Q: What surface of the target does the binder cover?

A: A mostly helical patch, with some adjoining loops, on tRNA(Phe) 7-((3-amino-3-carboxypropyl)-4-demethylwyosine(37)-N(4))-methyltransferase. All structures and binding effects here are computed, not measured.

Q: The target sequence is: MEFSQYKANAMGKLEAAKSKGLVDEGVIEVLNAFNSHPDIFTTSSCAGRLQLIVLPDIGRKDSVELRKTWHRPVEFEEVKDALDNLDIPSNSIVILQGQSPIFHIACRTMELAQKFRGIVHSQGWKYSSLLTGNEDKWVVEILSANRIDNLLYREGVIDSPDDERLKFIIEESNKILVKAQARLEALEYIPSGL

The starting nanobody is: QVQLQESGGGLVAAGGSLRLSCAASGNVSSIYGVGWYRQAPGKERELVASILYEDYTRYADSVKGRFTISRDNAKNTVYLAMASLKPEDTAVYYCAAISIYNQKSYKMTEKTANYWGQGTQVTVSS

This is the structural model for those sequences.
């Protein structure tokens, strides 16, 4: 399949996802800028997220991992409400995770992919890499080192943090996401310099 | 809710300096970024300078090198230091803020700004 056909197919999928509300609004301008270049296209994106993760005890046979995900910074009341409404099994570990934005970009050539990866790395996306490649396309992952995992408590064993401590944890976790989002504008200008 | 109050405008001779202040109150921890806009008579309002999270700053080409935006987190105040002022800098200057909870765009634009001040007049005489 020709690269232009791969791109046309990906653009069709992107437009469908947009119409269903499945694309984070905070990255749409970056996606438009990337897709404006004839020799690249986006395959996936995430504006970053905050997750509340419940990891079951290893020895429990009927344990199920639980997750609550926000693709945005969160308020204290939202996290508190989620904790109150999750059916958290005894001895489970509860984690609040903050994760920066991530993008996957297909490039027509290896040379273009390496140039693109080098530029995004120089702009602070330090974990960016060339994920895969073949004669048809080369995929770059754009990723920063910005991440935080907070062990909040163990249900029934170690008490949850008090409200003041939880607010602090949430604020610091939101900062991880916001810090990476402040760098998104620079990504828009990369295609015009390729 | 966030409230913004500008101060520091006035009349100044060409080549002079002014410092504008934008004091924020209310839920100030929710502020992602602050921008200064200006609107001259008969013109559209334009972004002059912005300061985002981690002190990421941006300037309009017309003021780059002459204006400096900065933040004092202890006072919840953003400043616009204006130097080498020209008559074409005459305008009403507005402070605007965007909330971390409104993630429509990472850019400070008129459409993305959640909160606006009332404006302060800057007049540069020739």
């Amino acid at each position: 399949m020709e690269f232009s056909q791969y791109k046309a197919n990906a653009m069709g999928k992107l437009e469908a996802a947009k119409s269903k509300g499945l694309v984070d609004e905070g990255v749409i301008e970056v996606l438009n800028a990337f897709n404006s270049h004839p020799d690249i296209f986006t395959t996936s994106s995430c504006a970053g997220r905050l997750q509340l993760i419940v990891l079951p005890d290893i020895g429990r046979k009927d344990s199920v991992e639980l997750r609550k995900t926000w693709h945005r910074p969160v308020e204290f009341e939202e996290v508190k409400d989620a904790l109150d409404n999750l059916d958290i099994p005894s001895n489970s570990i509860v984690i609040l995770q903050g994760q920066s934005p991530i993008f996957h970009i297909a490039c027509r050539t290896m040379e273009l992919a390496q140039k693109f990866r080098g530029i995004v790395h120089s702009q602070g996306w330090k974990y960016s890499s060339l994920l895969t490649g073949n004669e048809d396309k080369w995929v770059v992952e754009i990723l920063s080192a910005n991440r935080i995992d907070n062990l909040l408590y163990r249900e029934g064993v170690i008490d949850s943090p008090d409200d003041e401590r939880l607010k602090f944890i949430i604020e610091e976790s939101n900062k991880i996401l916001v810090k990476a989002q402040a760098r998104l504008e620079a990504l828009e200008y990369i295609p015009s310099g390729l | 809710q966030v409230q913004l109050q500008e101060s520091g405008g006035g009349l100044v001779a060409a080549g002079g300096s002014l410092r504008l202040s934008c004091a924020a109150s209310g839920n100030v921890s929710s502020i992602y970024g602050v921008g200064w806009y200006r609107q001259a008579p008969g013109k559209e309002r334009e972004l002059v300078a912005s300061i985002l999270y981690e002190d990421y700053t941006r300037y309009a080409d017309s003021v780059k090198g002459r204006f400096t935006i900065s933040r004092d987190n202890a006072k919840n105040t953003v400043y616009l230091a204006m130097a080498s002022l020209k008559p074409e800098d005459t305008a009403v200057y507005y402070c605007a803020a965007i909330s971390i909870y409104n993630q429509k765009s990472y850019k400070m634009t008129e459409k993305t700004a959640n909160y606006w001040g009332q404006g302060t007049q800057v007049t540069v005489s020739s």

Numbering runs sequentially along each chain. What is the expected affinity change for the nanobody's Y32S/I100G variant?

A: A decrease, so the start remains the baseline, the best design so far. Both mutations remove bulk, in CDR1 and CDR3 respectively, but neither design docks reliably, so contacts cannot explain the result.

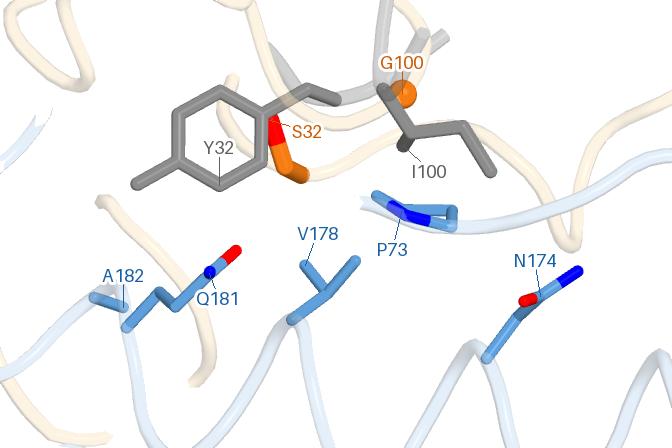
Y32S/I100G near target P73, V178 and A182, with old side chains gray, new ones orange and target residues blue. In every panel, a dashed line is a polar contact in that particular model; the text counts only contacts that most of the models share.

Q: How does Y101I/Y106Q/K107P bind compared with the baseline?

A: More weakly, by prediction, and it is dropped. CDR3 loses two aromatic rings and a positive charge, though with both placements uncertain, the cause is unclear.

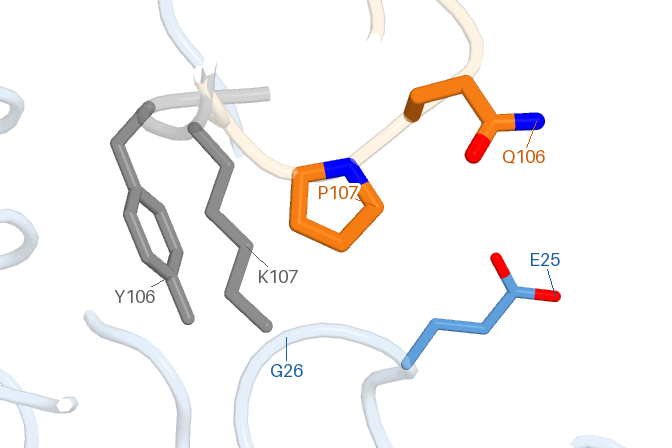
Y106Q/K107P near target E25 and G26, with the old binder overlaid on the new pose.

Q: If I31L were made, would binding suffer?

A: No, predicted binding improves, and this becomes the baseline. The nanobody now has a credible placement, yet its L31, in CDR1, makes no lasting contact with the target. The effect may be indirect, perhaps through loop shape.

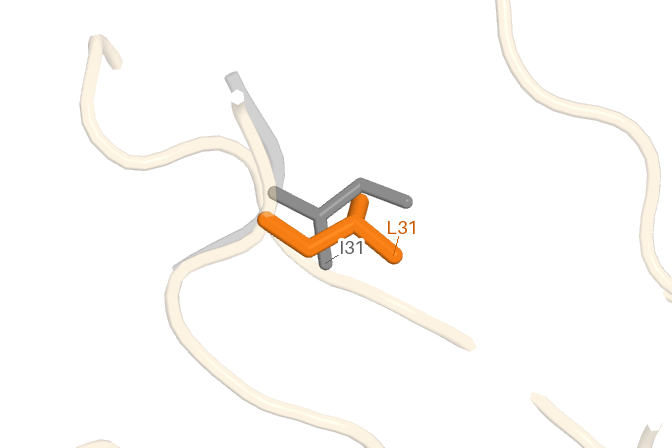
I31L, with no target residue close enough to draw.

Q: Should I expect I100M/Q103L/Y106F to leave binding intact, or change it?

A: Expect a change for the better, and these CDR3 mutations carry forward. Binder M100 keeps isoleucine's contact with target V178 and also reaches P73. Binder Q103 rests against target R72, whereas L103 only grazes Q181.

Binder F106 retains tyrosine's contacts with target G26, Q181 and L184 and adds A47, giving up V30, E185 and a hydrogen bond to E188. Binder Y101 also gains a hydrogen bond to target N174. Better nonpolar packing is a plausible reason, but no single mutation can be credited.

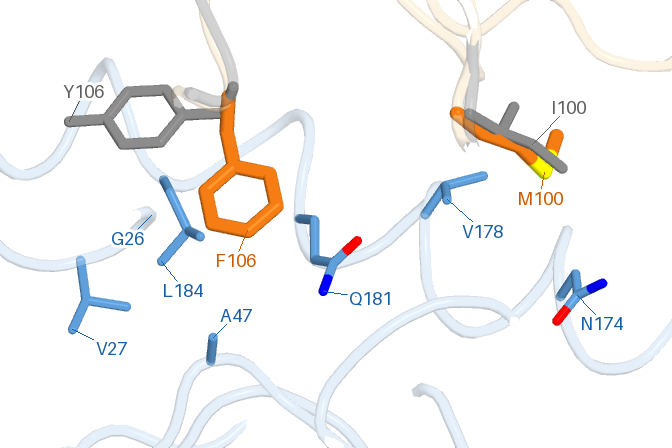
Y106F/I100M among target G26, A47, V178, Q181 and L184.

Q: Would R58Y/K104N/K107R disrupt binding?

A: Yes, severely in the prediction, so the baseline stands. There, binder R58 in CDR2 forms a salt bridge with target E185 and a hydrogen bond with Y189. Binder K107 pairs with target E29 and E188, while binder K104 brushes target E25 and G26. The variant cannot be placed reliably. Losing two positive charges beside this acidic surface may be responsible.

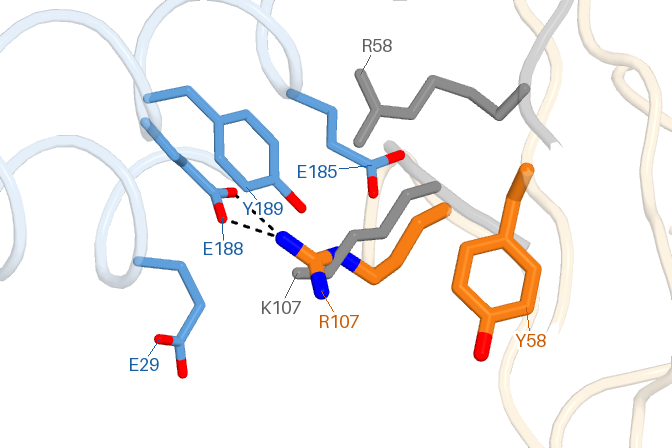
K107R/R58Y near target E29, E185, E188 and Y189.

Q: What affinity change is expected for L52R/Y56H/F106N?

A: A large decrease, and it is discarded. In the baseline, CDR2 residues L52 and Y56 lie against target A182 and A186 respectively, and binder F106 sits by target L184. Polar or charged replacements probably suit these nonpolar spots poorly, though the variant gives no dependable pose to inspect.

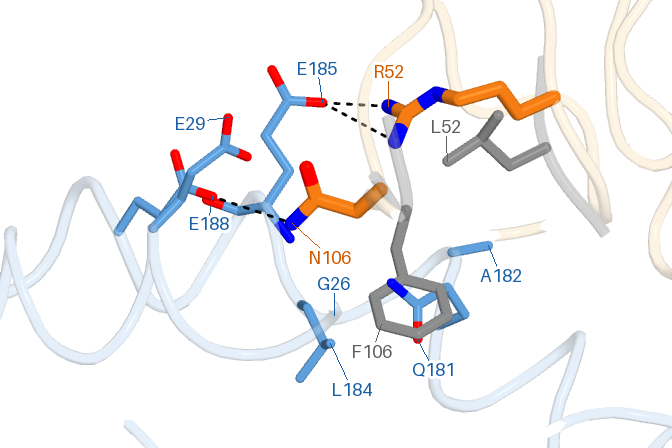
F106N/L52R near target G26, Q181, A182 and L184.

Q: Describe how E54G/R58K binds compared with the baseline.

A: It is predicted to bind more tightly, and both CDR2 mutations are kept. Binder E54 touches target K179, while G54 has no stable partner in this design. Binder K58 preserves the salt bridge to target E185 but loses arginine's contacts with Y189, suggesting those are dispensable. The contacts do not explain the gain.

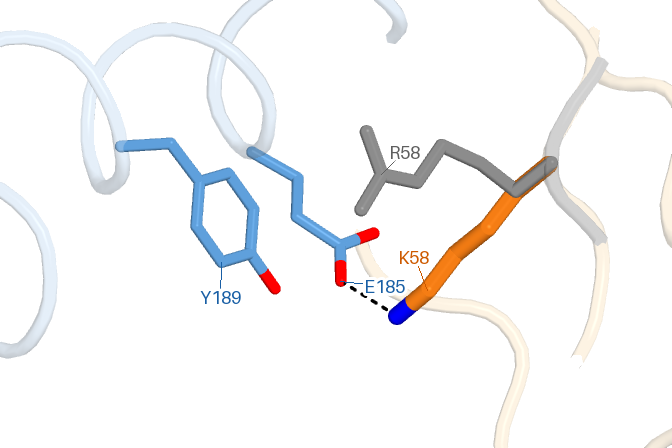
R58K beside target E185 and Y189.

Q: If Y53W were made, would binding suffer?

A: Yes, modelled binding suffers, so tyrosine stays. Either CDR2 ring lies against target K175, V178 and K179, and tryptophan adds a hydrogen bond to the K175 backbone. However, binder Y56 loses contact with target A182. The larger ring may disturb neighboring packing by more than the new bond repays.

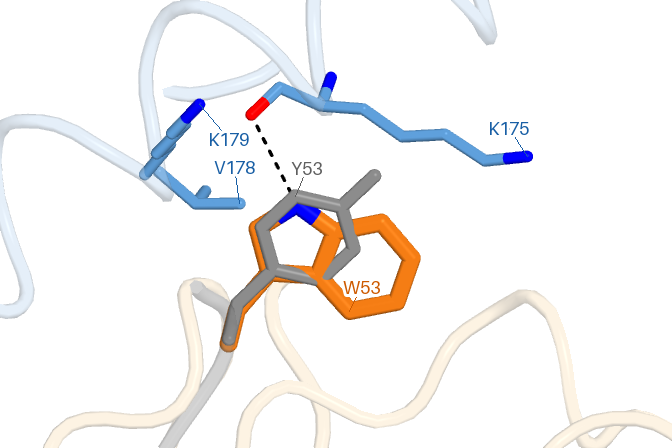
Y53W beside target K175, V178 and K179.

Q: Should I expect F106Q/K107E to preserve binding, or change it?

A: Expect a change much for the worse, leaving the baseline in place. The variant has no trustworthy pose. It removes the ring that meets target G26, A47, Q181 and L184, and reverses the charge facing E29 and E188. Lost packing and repulsion could both contribute.

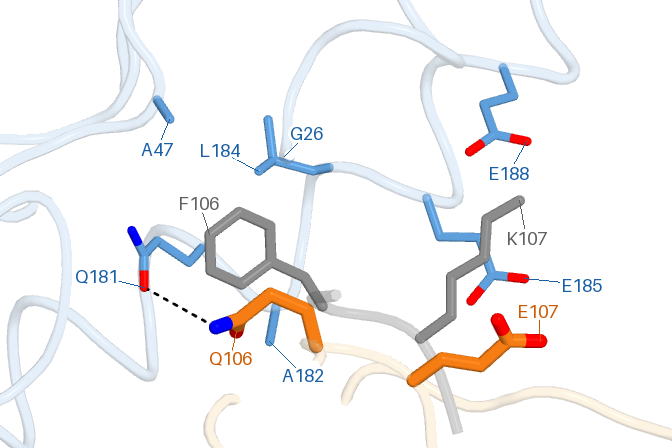
F106Q/K107E near target G26, A47, L184 and E188.

Q: Would Y32V/Y53K/F106Y disrupt binding?

A: Yes, predicted binding is badly disrupted, with no convincing placement, and the design is set aside. Baseline Y32 covers target V178 and A182 and hydrogen-bonds to the A182 backbone, which a valine side chain cannot do. Binder K53 would put positive charge near target K175 and K179. Tyrosine at 106 docks in an earlier baseline, so it seems the least likely culprit.

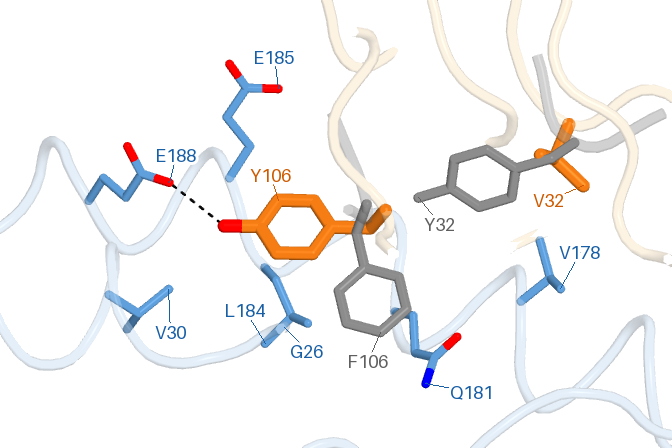
F106Y/Y32V near target G26, V178, Q181 and L184.

Q: What is the expected affinity change for K107L?

A: A large decrease, so lysine stays. Its salt bridges to target E29 and E188 vanish, and the nanobody shifts, with leucine settling against target G26, A47 and L184. Binder Y56 and M100 pick up contacts, but Y32 and L52 lose their hold on target A182. This single mutation suggests that the lysine's charge pairing helps orient the whole interface.

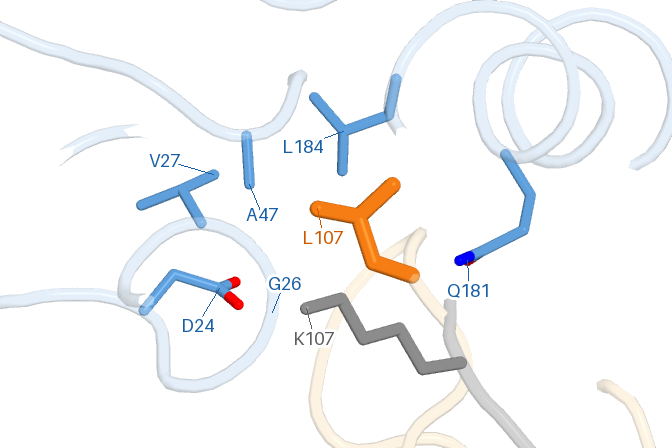
K107L near target G26, A47 and L184, with the old binder overlaid on the new pose.

Q: How does L103H bind relative to the baseline?

A: More weakly in the prediction, so it is not kept. In CDR3, leucine only skims target Q181, while histidine leans on target R72. The fuller contact brings no benefit, and the reason for the decline is not evident.

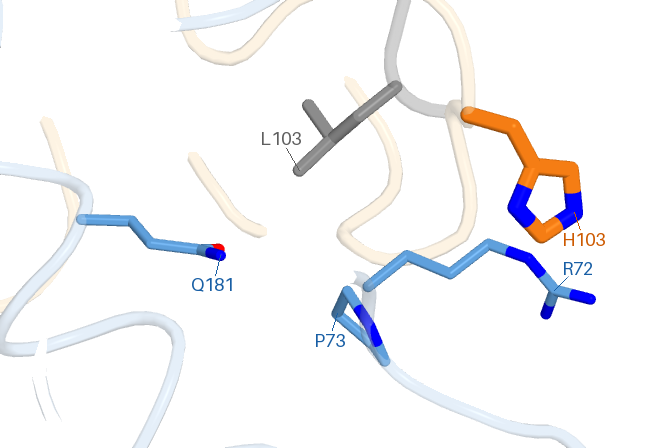
L103H near target R72, P73 and Q181.

Q: With Y53S, would binding suffer?

A: No, it is predicted to improve, giving a new baseline. Serine gives up the ring's packing against target K175 and K179, keeps V178 and hydrogen-bonds to the K179 backbone. Binder M100 also gains contact with target N174. Taken with Y53W, this suggests that a small side chain lets CDR2 sit more comfortably against the helix.

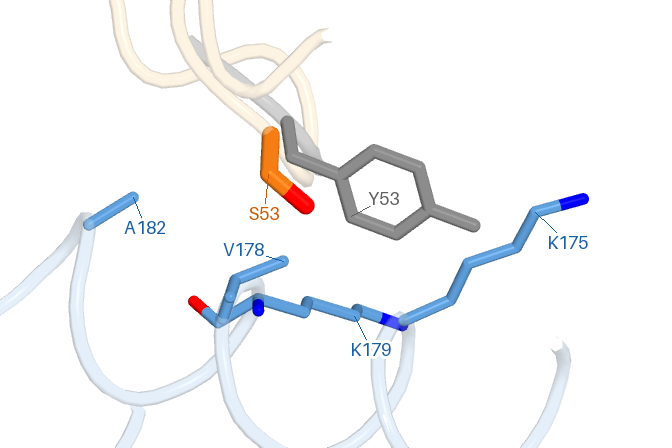
Y53S beside target K175, V178, K179 and A182.

Q: Should I expect N102K to leave binding intact, or change it?

A: Expect it to stay about the same, so the baseline keeps asparagine. Neither residue at this CDR3 position engages the target consistently, so the added charge apparently finds no partner.

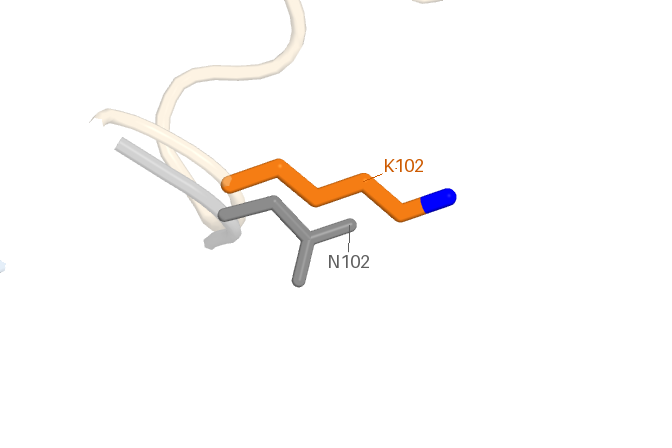
N102K, with no target residue within drawing range.

Q: Would I98M/S99D/N114H disrupt binding?

A: No, it enhances computed binding, and all three are kept. None of these CDR3 positions holds a persistent target contact before or after. They may influence the loop's conformation, but their separate effects are unknown.

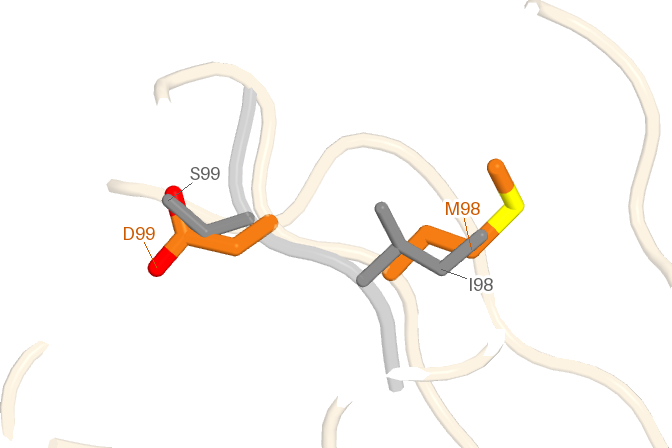
I98M/S99D, with no target residue near enough to show.

Q: Which design is best overall?

A: The one carrying I31L/Y53S/E54G/R58K/I98M/S99D/I100M/Q103L/Y106F/N114H. It is predicted to bind far better than the start, with a confidently modelled interface.

Its sequence is: QVQLQESGGGLVAAGGSLRLSCAASGNVSSLYGVGWYRQAPGKERELVASILSGDYTKYADSVKGRFTISRDNAKNTVYLAMASLKPEDTAVYYCAAMDMYNLKSFKMTEKTAHYWGQGTQVTVSS

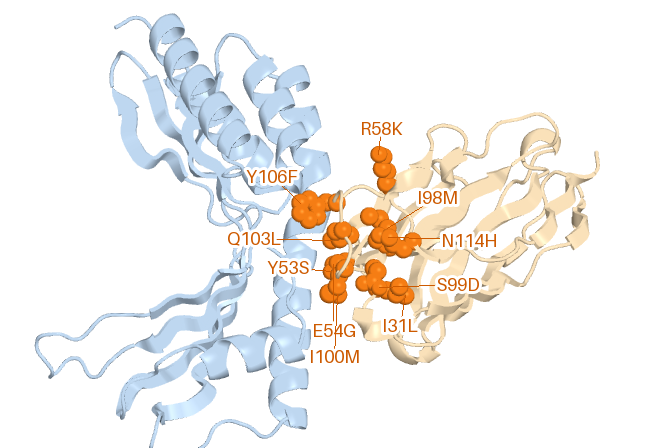
The final complex, with the target pale blue, the binder pale orange and side chains that differ from the start as orange spheres.

Q: What does this target want from a binder?

A: The predictions favor nonpolar packing along the helix from target V178 to A186, flanked by matched charges. Binder K107 pairs with target E29 and E188, and binder K58 with target E185.

For packing, they favor aromatic rings at binder Y32, Y56 and F106, and aliphatic side chains at L52 and M100. Binder Y101 lies against target P73 and E75 and hydrogen-bonds to N174. Small residues suit the middle of CDR2, where S53 bonds to the backbone of target K179, and the G54 backbone bonds to target R183 in the final model. Leucine is preferred at binder 31 despite lacking a direct partner.

Single mutations argue against leucine at binder 107, tryptophan at 53 and histidine at 103. Combined mutations suggest, less firmly, avoiding polar replacements at 52 and 106, a smaller residue at 32 and loss of the positive charge at 58.